# Mutating a nanobody against bis(5'-nucleosyl)-tetraphosphatase

The target is bis(5'-nucleosyl)-tetraphosphatase [asymmetrical] from Amygdalobacter.

Target sequence: MAREKSCGAIAFTCLNGVRYYVIVQQIDGHHGFPKGHVEGDESEIMTAMREIKEETGLEPKIMHGFRYEDSYLLPNKADTLKQVIYFLAEYSNQILVPQASEIKQIELLPYDEAYQRLEYYSLKRALHLAEHFLQTSK

Starting nanobody, numbered sequentially along its chain: QVQLVETGGGLVQPGGSLKLSCAASGSINYGSAMGWYRQAPGKQRELVATMFPNGRTYSEDSVKGRFTISRDNAKNTVYLQMNSLKPEDTAVYYCNARFDPDLDYAYWGQGTQVTVSS

The predicted pose of the binder on its target:
Amino acid sequence: MAREKSCGAIAFTCLNGVRYYVIVQQIDGHHGFPKGHVEGDESEIMTAMREIKEETGLEPKIMHGFRYEDSYLLPNKADTLKQVIYFLAEYSNQILVPQASEIKQIELLPYDEAYQRLEYYSLKRALHLAEHFLQTSK
Amino acid sequence: QVQLVETGGGLVQPGGSLKLSCAASGSINYGSAMGWYRQAPGKQRELVATMFPNGRTYSEDSVKGRFTISRDNAKNTVYLQMNSLKPEDTAVYYCNARFDPDLDYAYWGQGTQVTVSS
């Protein structure tokens, strides 16, 4: 079984006591989180941090204890498992710089608006779990 | 495996209309985005319109108000209604289906030619 892996993160910041999630709009118009393929010998966290930096300019802190995974067989490659991993990451006092070649725009949205913005059910589930984690973890 | 078959292309005069169809065979589900891309001679393939799993649609600015995407889930078919066609709409139109937001992991049809010429 061959494996392909992409890693990214659900990034957020708190402004005036309100949590805002970083939502990127991709070239094809859908909304999601920054992510990309593992390169070379990168760990999952190394990949997530690299892709977040490339796509948004952010250098957030990965939060301990959250790792969302979605796995499925690739429709266009025989016997290949695709994994998508999302970490949860907080940032503060940083400027967003969208990567023009891949990102149409970046929005900072509170949970309910971020949830409604996401078109894919897997991404809504990841965001829901992240919000739940943040509400219940200390 | 999934196969996508486009139909409905052809030659049409400027200002005319065409309706493209893309029938999907094989295992496709409600979690899929389906849409249309086009490629004119000497140009890169570009997005035309997509319908996402939640029913939201997205279209490129150049076709907004003229092209409408719709879907018949019972037939696993997506349609592109193209109105007010212009010579610059001349291209091969490709159907696309994605189970994941990554374009790298999508199925593509063989394409159908649309030619807008007087």

All structures and changes in binding described here are computed predictions, and none is confirmed by measurement.

## The loops facing target Y72, D28 and Y120

Binder D100, in CDR3, lies against target Y72 and hydrogen-bonds to it. Can D100S be made without losing binding?

Result: Yes, predicted binding holds about steady. Serine keeps both interactions with Y72, suggesting that the negative charge is dispensable here. The starting nanobody remains the working design, the best so far and the basis for the next variant.

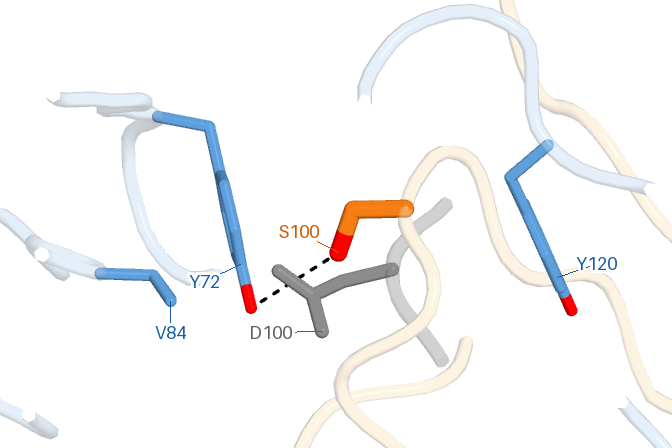
D100S beside target Y72, V84 and Y120, with the old side chain gray, the new one orange and target residues blue. Here and below, any dashes link polar atoms that lie close in one sampled model; the discussion ignores those that don't recur across predictions.

Binder Y58, in CDR2, rests on target D28, G29 and K104 and hydrogen-bonds to K104. Is complex formation favoured or disfavoured by Y58N?

Result: Disfavoured, in the prediction. N58 makes only a hydrogen bond to the backbone of target D28, which probably cannot replace the ring's broad surface and its reach to K104.

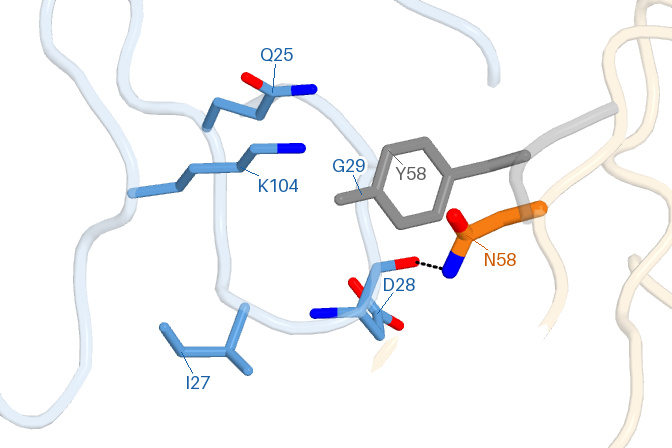
Y58N with target D28, G29 and K104.

Binder P53, in CDR2, sits against target Y120. Which way does affinity move with P53L?

Result: Predicted affinity falls sharply. Leucine leaves target Y120 and only grazes Y121, while binder Y58 loses its hydrogen bond to target K104 and its packing against D28. New polar contacts elsewhere do not compensate. Proline's rigid ring may hold CDR2 in a shape that fits.

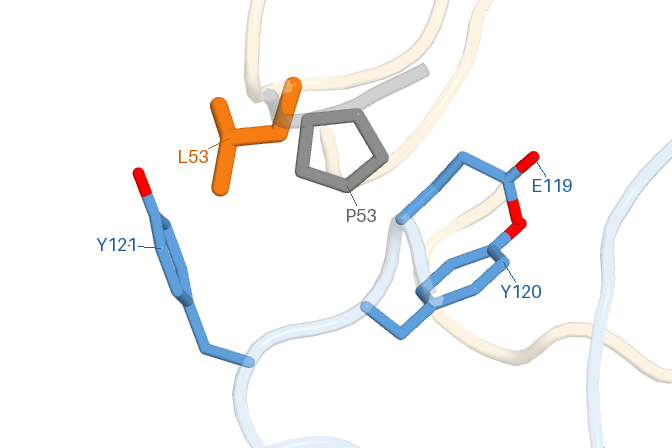
P53L near target E119, Y120 and Y121.

## The CDR3 loop

Binder D100 contacts target Y72, and binder P101 meets target H30 and Y120. Binder Y105 reaches target E4, H37, L74 and K82, while binder Y107 touches target P75. What is the expected outcome of combining D100S, P101D, Y105N and Y107V?

Result: Probably improved binding, and this variant becomes the working design. D101 keeps proline's contacts, adds target L123 and forms a salt bridge with K35. S100 gains a backbone hydrogen bond to target Y120. The smaller N105 and V107 touch target L74 and N76, respectively. The new charge pair may help, but no single mutation can take the credit.

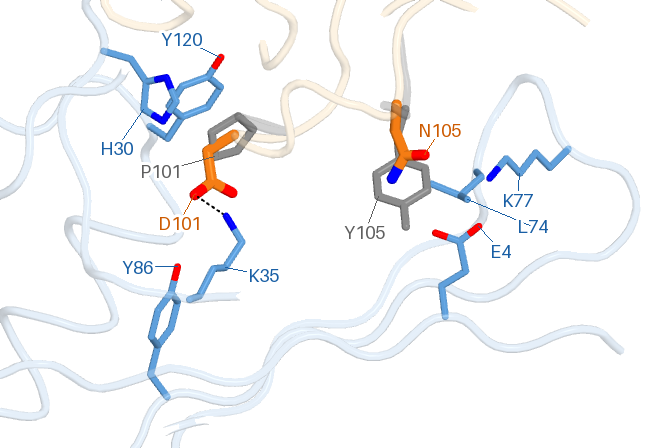
Y105N and P101D among target E4, H30, K35, L74 and Y120.

Binder D104 only brushes target H37. Does D104E leave binding better or worse than in the working design?

Result: Neither; predicted binding is about equal, and D104 stays. Glutamate merely skims target H37 and N76, so its extra length seems to find little to grip.

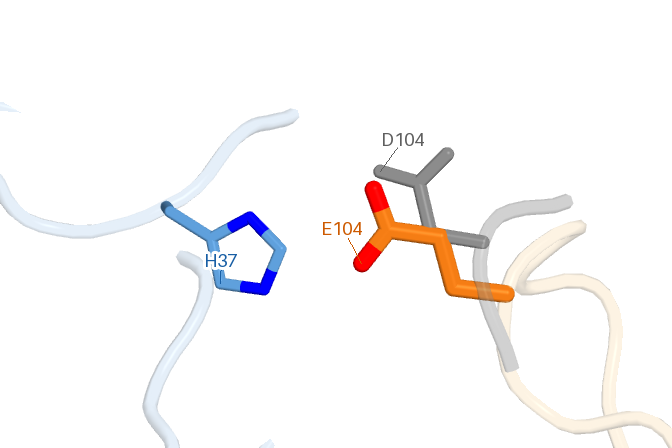
D104E beside target H37.

Binder F99 touches target P75, and binder D101 pairs with target K35 amid H30, Y120 and L123. Binder L103 covers target I27, D28 and H30, and binder N105 meets target L74. Do F99L, D101W, L103H and N105F together damage the interface?

Result: Yes, modelled binding suffers greatly. W101 and F105 touch more of the target, and L99 still meets target P75. However, the salt bridge to target K35 passes to binder D102, H103 retains only target D28, and binder D104 comes close to the like-charged target E4. Crowding and repulsion may outweigh the added contact, though the mutations' effects cannot be separated.

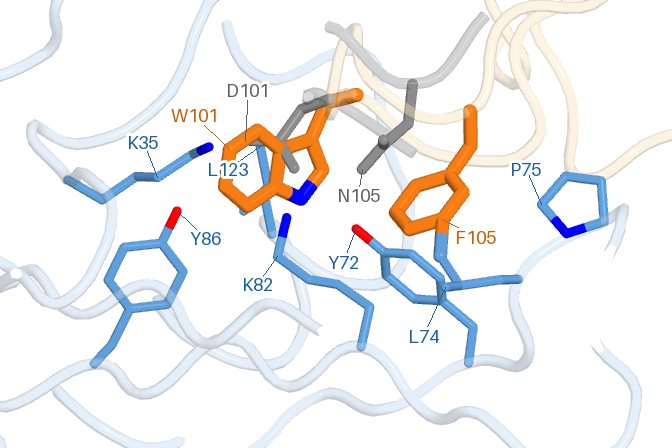
D101W and N105F with target K35, Y72, L74, K82 and Y86.

## Around target H30 and Y120

Binder F52, in CDR2, spans target D28, G29, H30, E119 and Y120. Can F52N be made without losing binding?

Result: No, predicted binding drops steeply, and the variant cannot be placed reliably on the target. A small polar amide probably cannot fill the space that the aromatic ring covers.

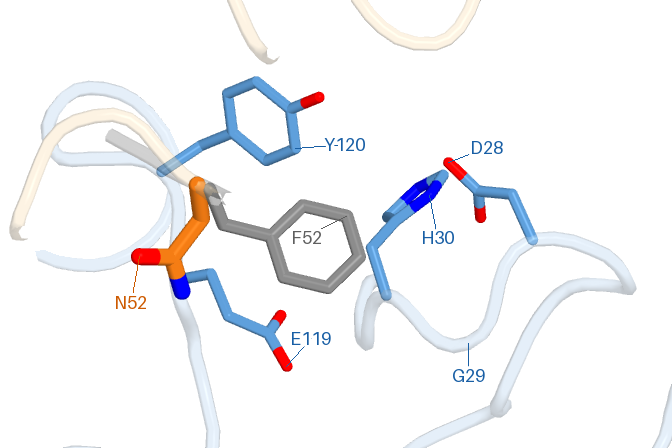
F52N laid onto the working design's pose, with target D28, G29, H30, E119 and Y120.

Binder D101 forms a salt bridge with target K35 and contacts H30, Y120 and L123. Is complex formation favoured or disfavoured by D101N?

Result: Neither, according to the prediction, so D101 stays. N101 loses the salt bridge but hydrogen-bonds to the backbone of target H31. The binder shifts, its F52 losing some contacts while its R98 and D102 gain hydrogen bonds to target H30 and Y72. These exchanges may offset the missing charge.

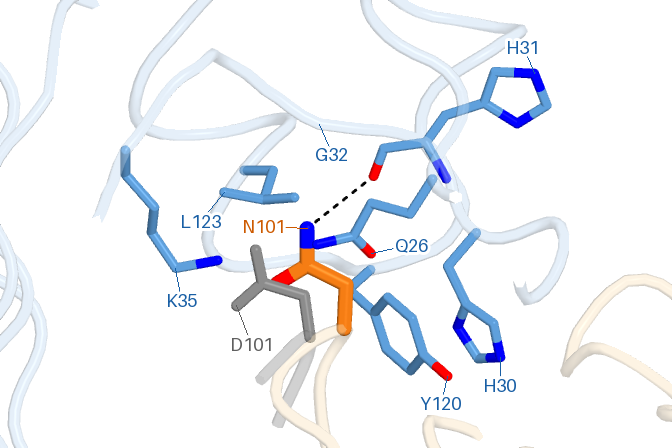
D101N among target H30, H31, K35 and Y120.

Binder A33, in CDR1, grazes target Y120, and binder P53 lies against target Y120 and Y121. Binder F99 and N105 touch target P75 and L74, respectively. Which way does affinity move with A33M, P53L, F99Y and N105E?

Result: Far downward in the prediction, with no dependable bound arrangement from which to read contacts. P53L is a plausible contributor because it is harmful alone in the starting nanobody, but the others may share the blame.

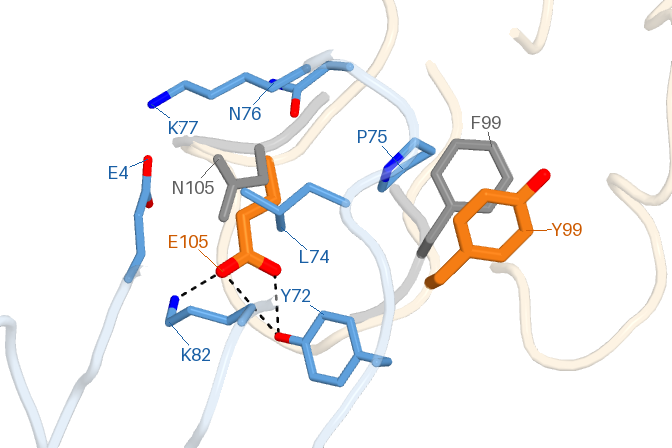
N105E and F99Y with target E4, Y72, L74, P75 and K82.

Binder T50 lightly touches target D28, and binder F52 covers target D28 to H30, E119 and Y120. Binder N54 contacts target E119 and Y121, sharing a backbone hydrogen bond with E119, and binder D102 pairs with target K82. What is the expected outcome of T50K, F52I, N54I and D102N?

Result: Probably much weaker binding, and no trustworthy model of the complex emerges. Losing the F52 ring would fit the F52N result, although the two charge changes and N54I could also matter.

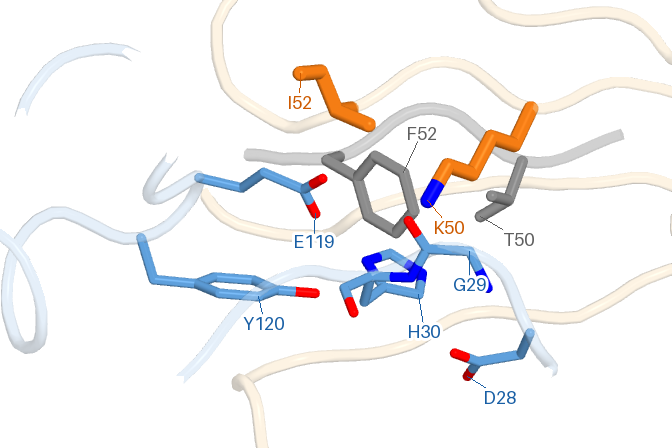
F52I and T50K near target D28, G29, H30, E119 and Y120.

## Contacts with target P75, L74 and H30

Binder F99, in CDR3, leans on target P75. Does F99P leave binding better or worse than in the working design?

Result: Far better, as computed, and F99P joins the working design. Proline touches target Y72 as well as P75. Binder D102 now lies against Y72 and hydrogen-bonds to it, while binder S100 gives up its own bond to that residue. Binder N105 gains a hydrogen bond to target E4. Proline restricts the backbone, so it may set CDR3 in a shape that presents its neighbours well.

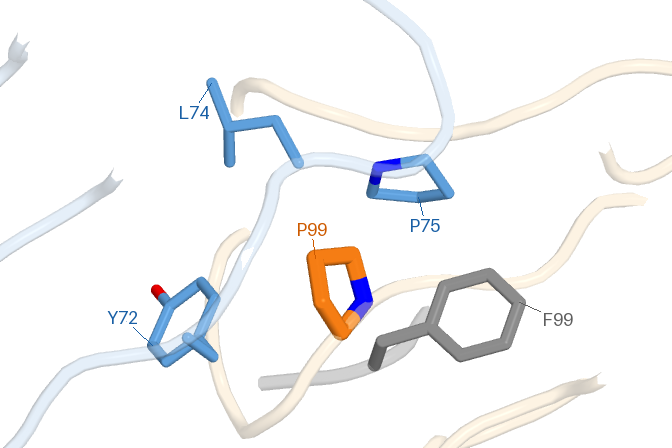
F99P beside target Y72, L74 and P75.

Binder N105 now hydrogen-bonds to target E4 and N76 and rests against L74 and N76. Does N105D damage the interface?

Result: Yes, binding is predicted to suffer. D105 gains a salt bridge to target K82 and a hydrogen bond to Y72, but it puts a negative charge beside target E4. Binder D102 also loses its hold on target Y72. The neutral amide likely suits this spot because it can donate a hydrogen bond to E4 without repelling it.

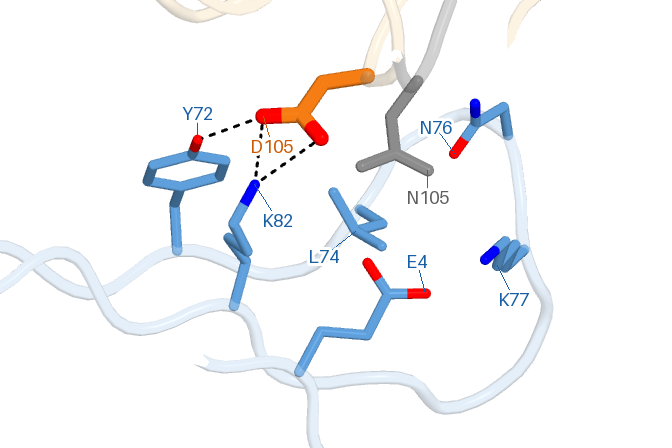
N105D among target E4, Y72, L74, N76 and K82.

Binder F52 still bridges target D28, G29, H30, E119 and Y120. With P99 in the binder, can F52N be made without losing binding?

Result: No, computed binding again falls heavily, leaving no credible placement on the target. The improved CDR3 apparently cannot make up for the missing ring in CDR2.

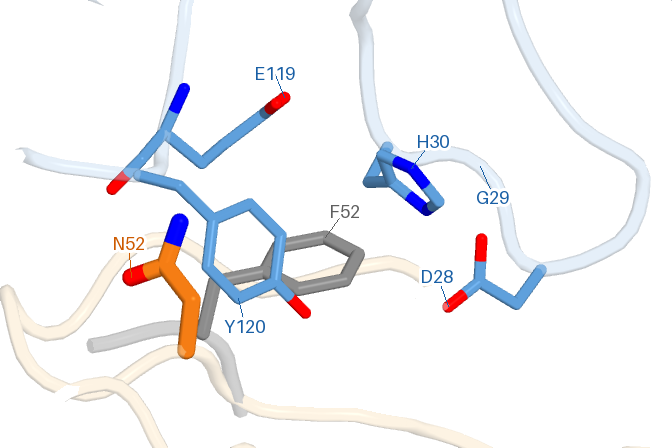
F52N overlaid on the working design's pose, beside target D28, G29, H30, E119 and Y120.

## CDR1 and the base of CDR3

Binder G31, in CDR1, makes only glancing contact with target Y120. Is complex formation favoured or disfavoured by G31D?

Result: Favoured in the model, and G31D enters the working design. Aspartate nestles against target Y120 and Y121 and hydrogen-bonds to the backbone of Y121 and S122 and to the S122 side chain. Those two residues begin a helix, where exposed backbone NH groups often welcome a carboxylate, which may explain the gain. Binder A33, P53 and S100 also gain contacts with this patch.

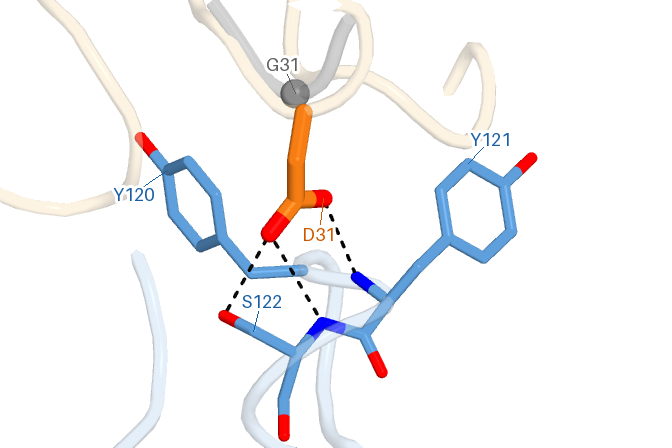
G31D with target Y120, Y121 and S122.

Binder V107, in CDR3, contacts target P75 and N76. Which way does affinity move with V107G?

Result: Predicted affinity stays roughly where it is, and V107 is kept. Glycine scarcely reaches target P75, and binder N105 loses its bond to target E4, while binder D101 and L103 gain contacts. Valine's contribution seems either small or readily offset.

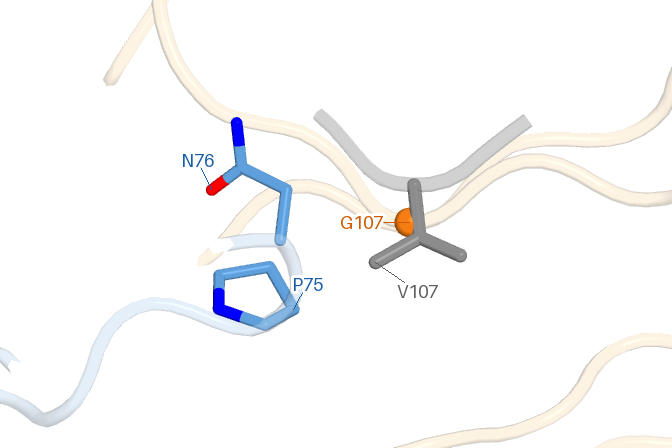
V107G beside target P75 and N76.

## The whole interface

The best design carries G31D, F99P, D100S, P101D, Y105N and Y107V. It is predicted to bind far better than the starting nanobody, with a confidently modelled interface.

Final sequence: QVQLVETGGGLVQPGGSLKLSCAASGSINYDSAMGWYRQAPGKQRELVATMFPNGRTYSEDSVKGRFTISRDNAKNTVYLQMNSLKPEDTAVYYCNARPSDDLDNAVWGQGTQVTVSS

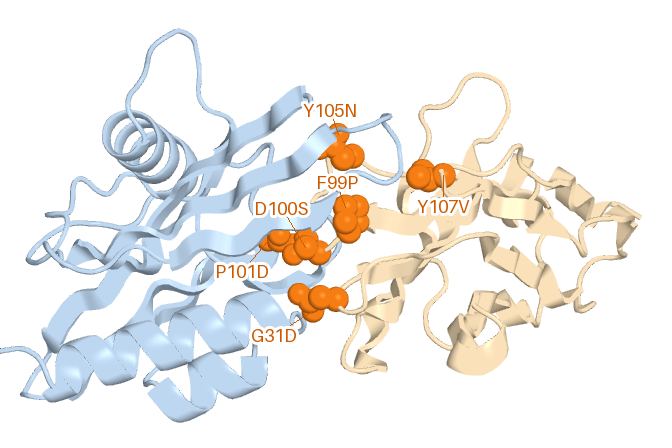
The final complex, with the target pale blue, the binder pale orange and side chains that differ from the start as orange spheres.

In CDR2, the predictions favour an aromatic F52 spanning target D28 to H30, E119 and Y120, a compact P53 against target Y120 and Y121, and a Y58 ring that reaches target K104. In CDR1 they favour aspartate at 31, facing the start of the target helix at Y121 and S122.

In CDR3 they favour proline at 99 against target Y72 and P75, along with small polar residues at 100 and 101, where 101 accepts either aspartate or asparagine. At 105, near target E4, they prefer neutral asparagine to aspartate. Binder positions 104 and 107 appear more forgiving. Binder R56, R98 and D102 form salt bridges with target E119, D28 and K82, respectively, though no variant isolates their value.

The predictions argue against replacing the rings at 52 or 58 with a small amide, putting leucine at 53, placing an acid at 105, or assuming that bulkier CDR3 side chains help simply because they touch more of the target.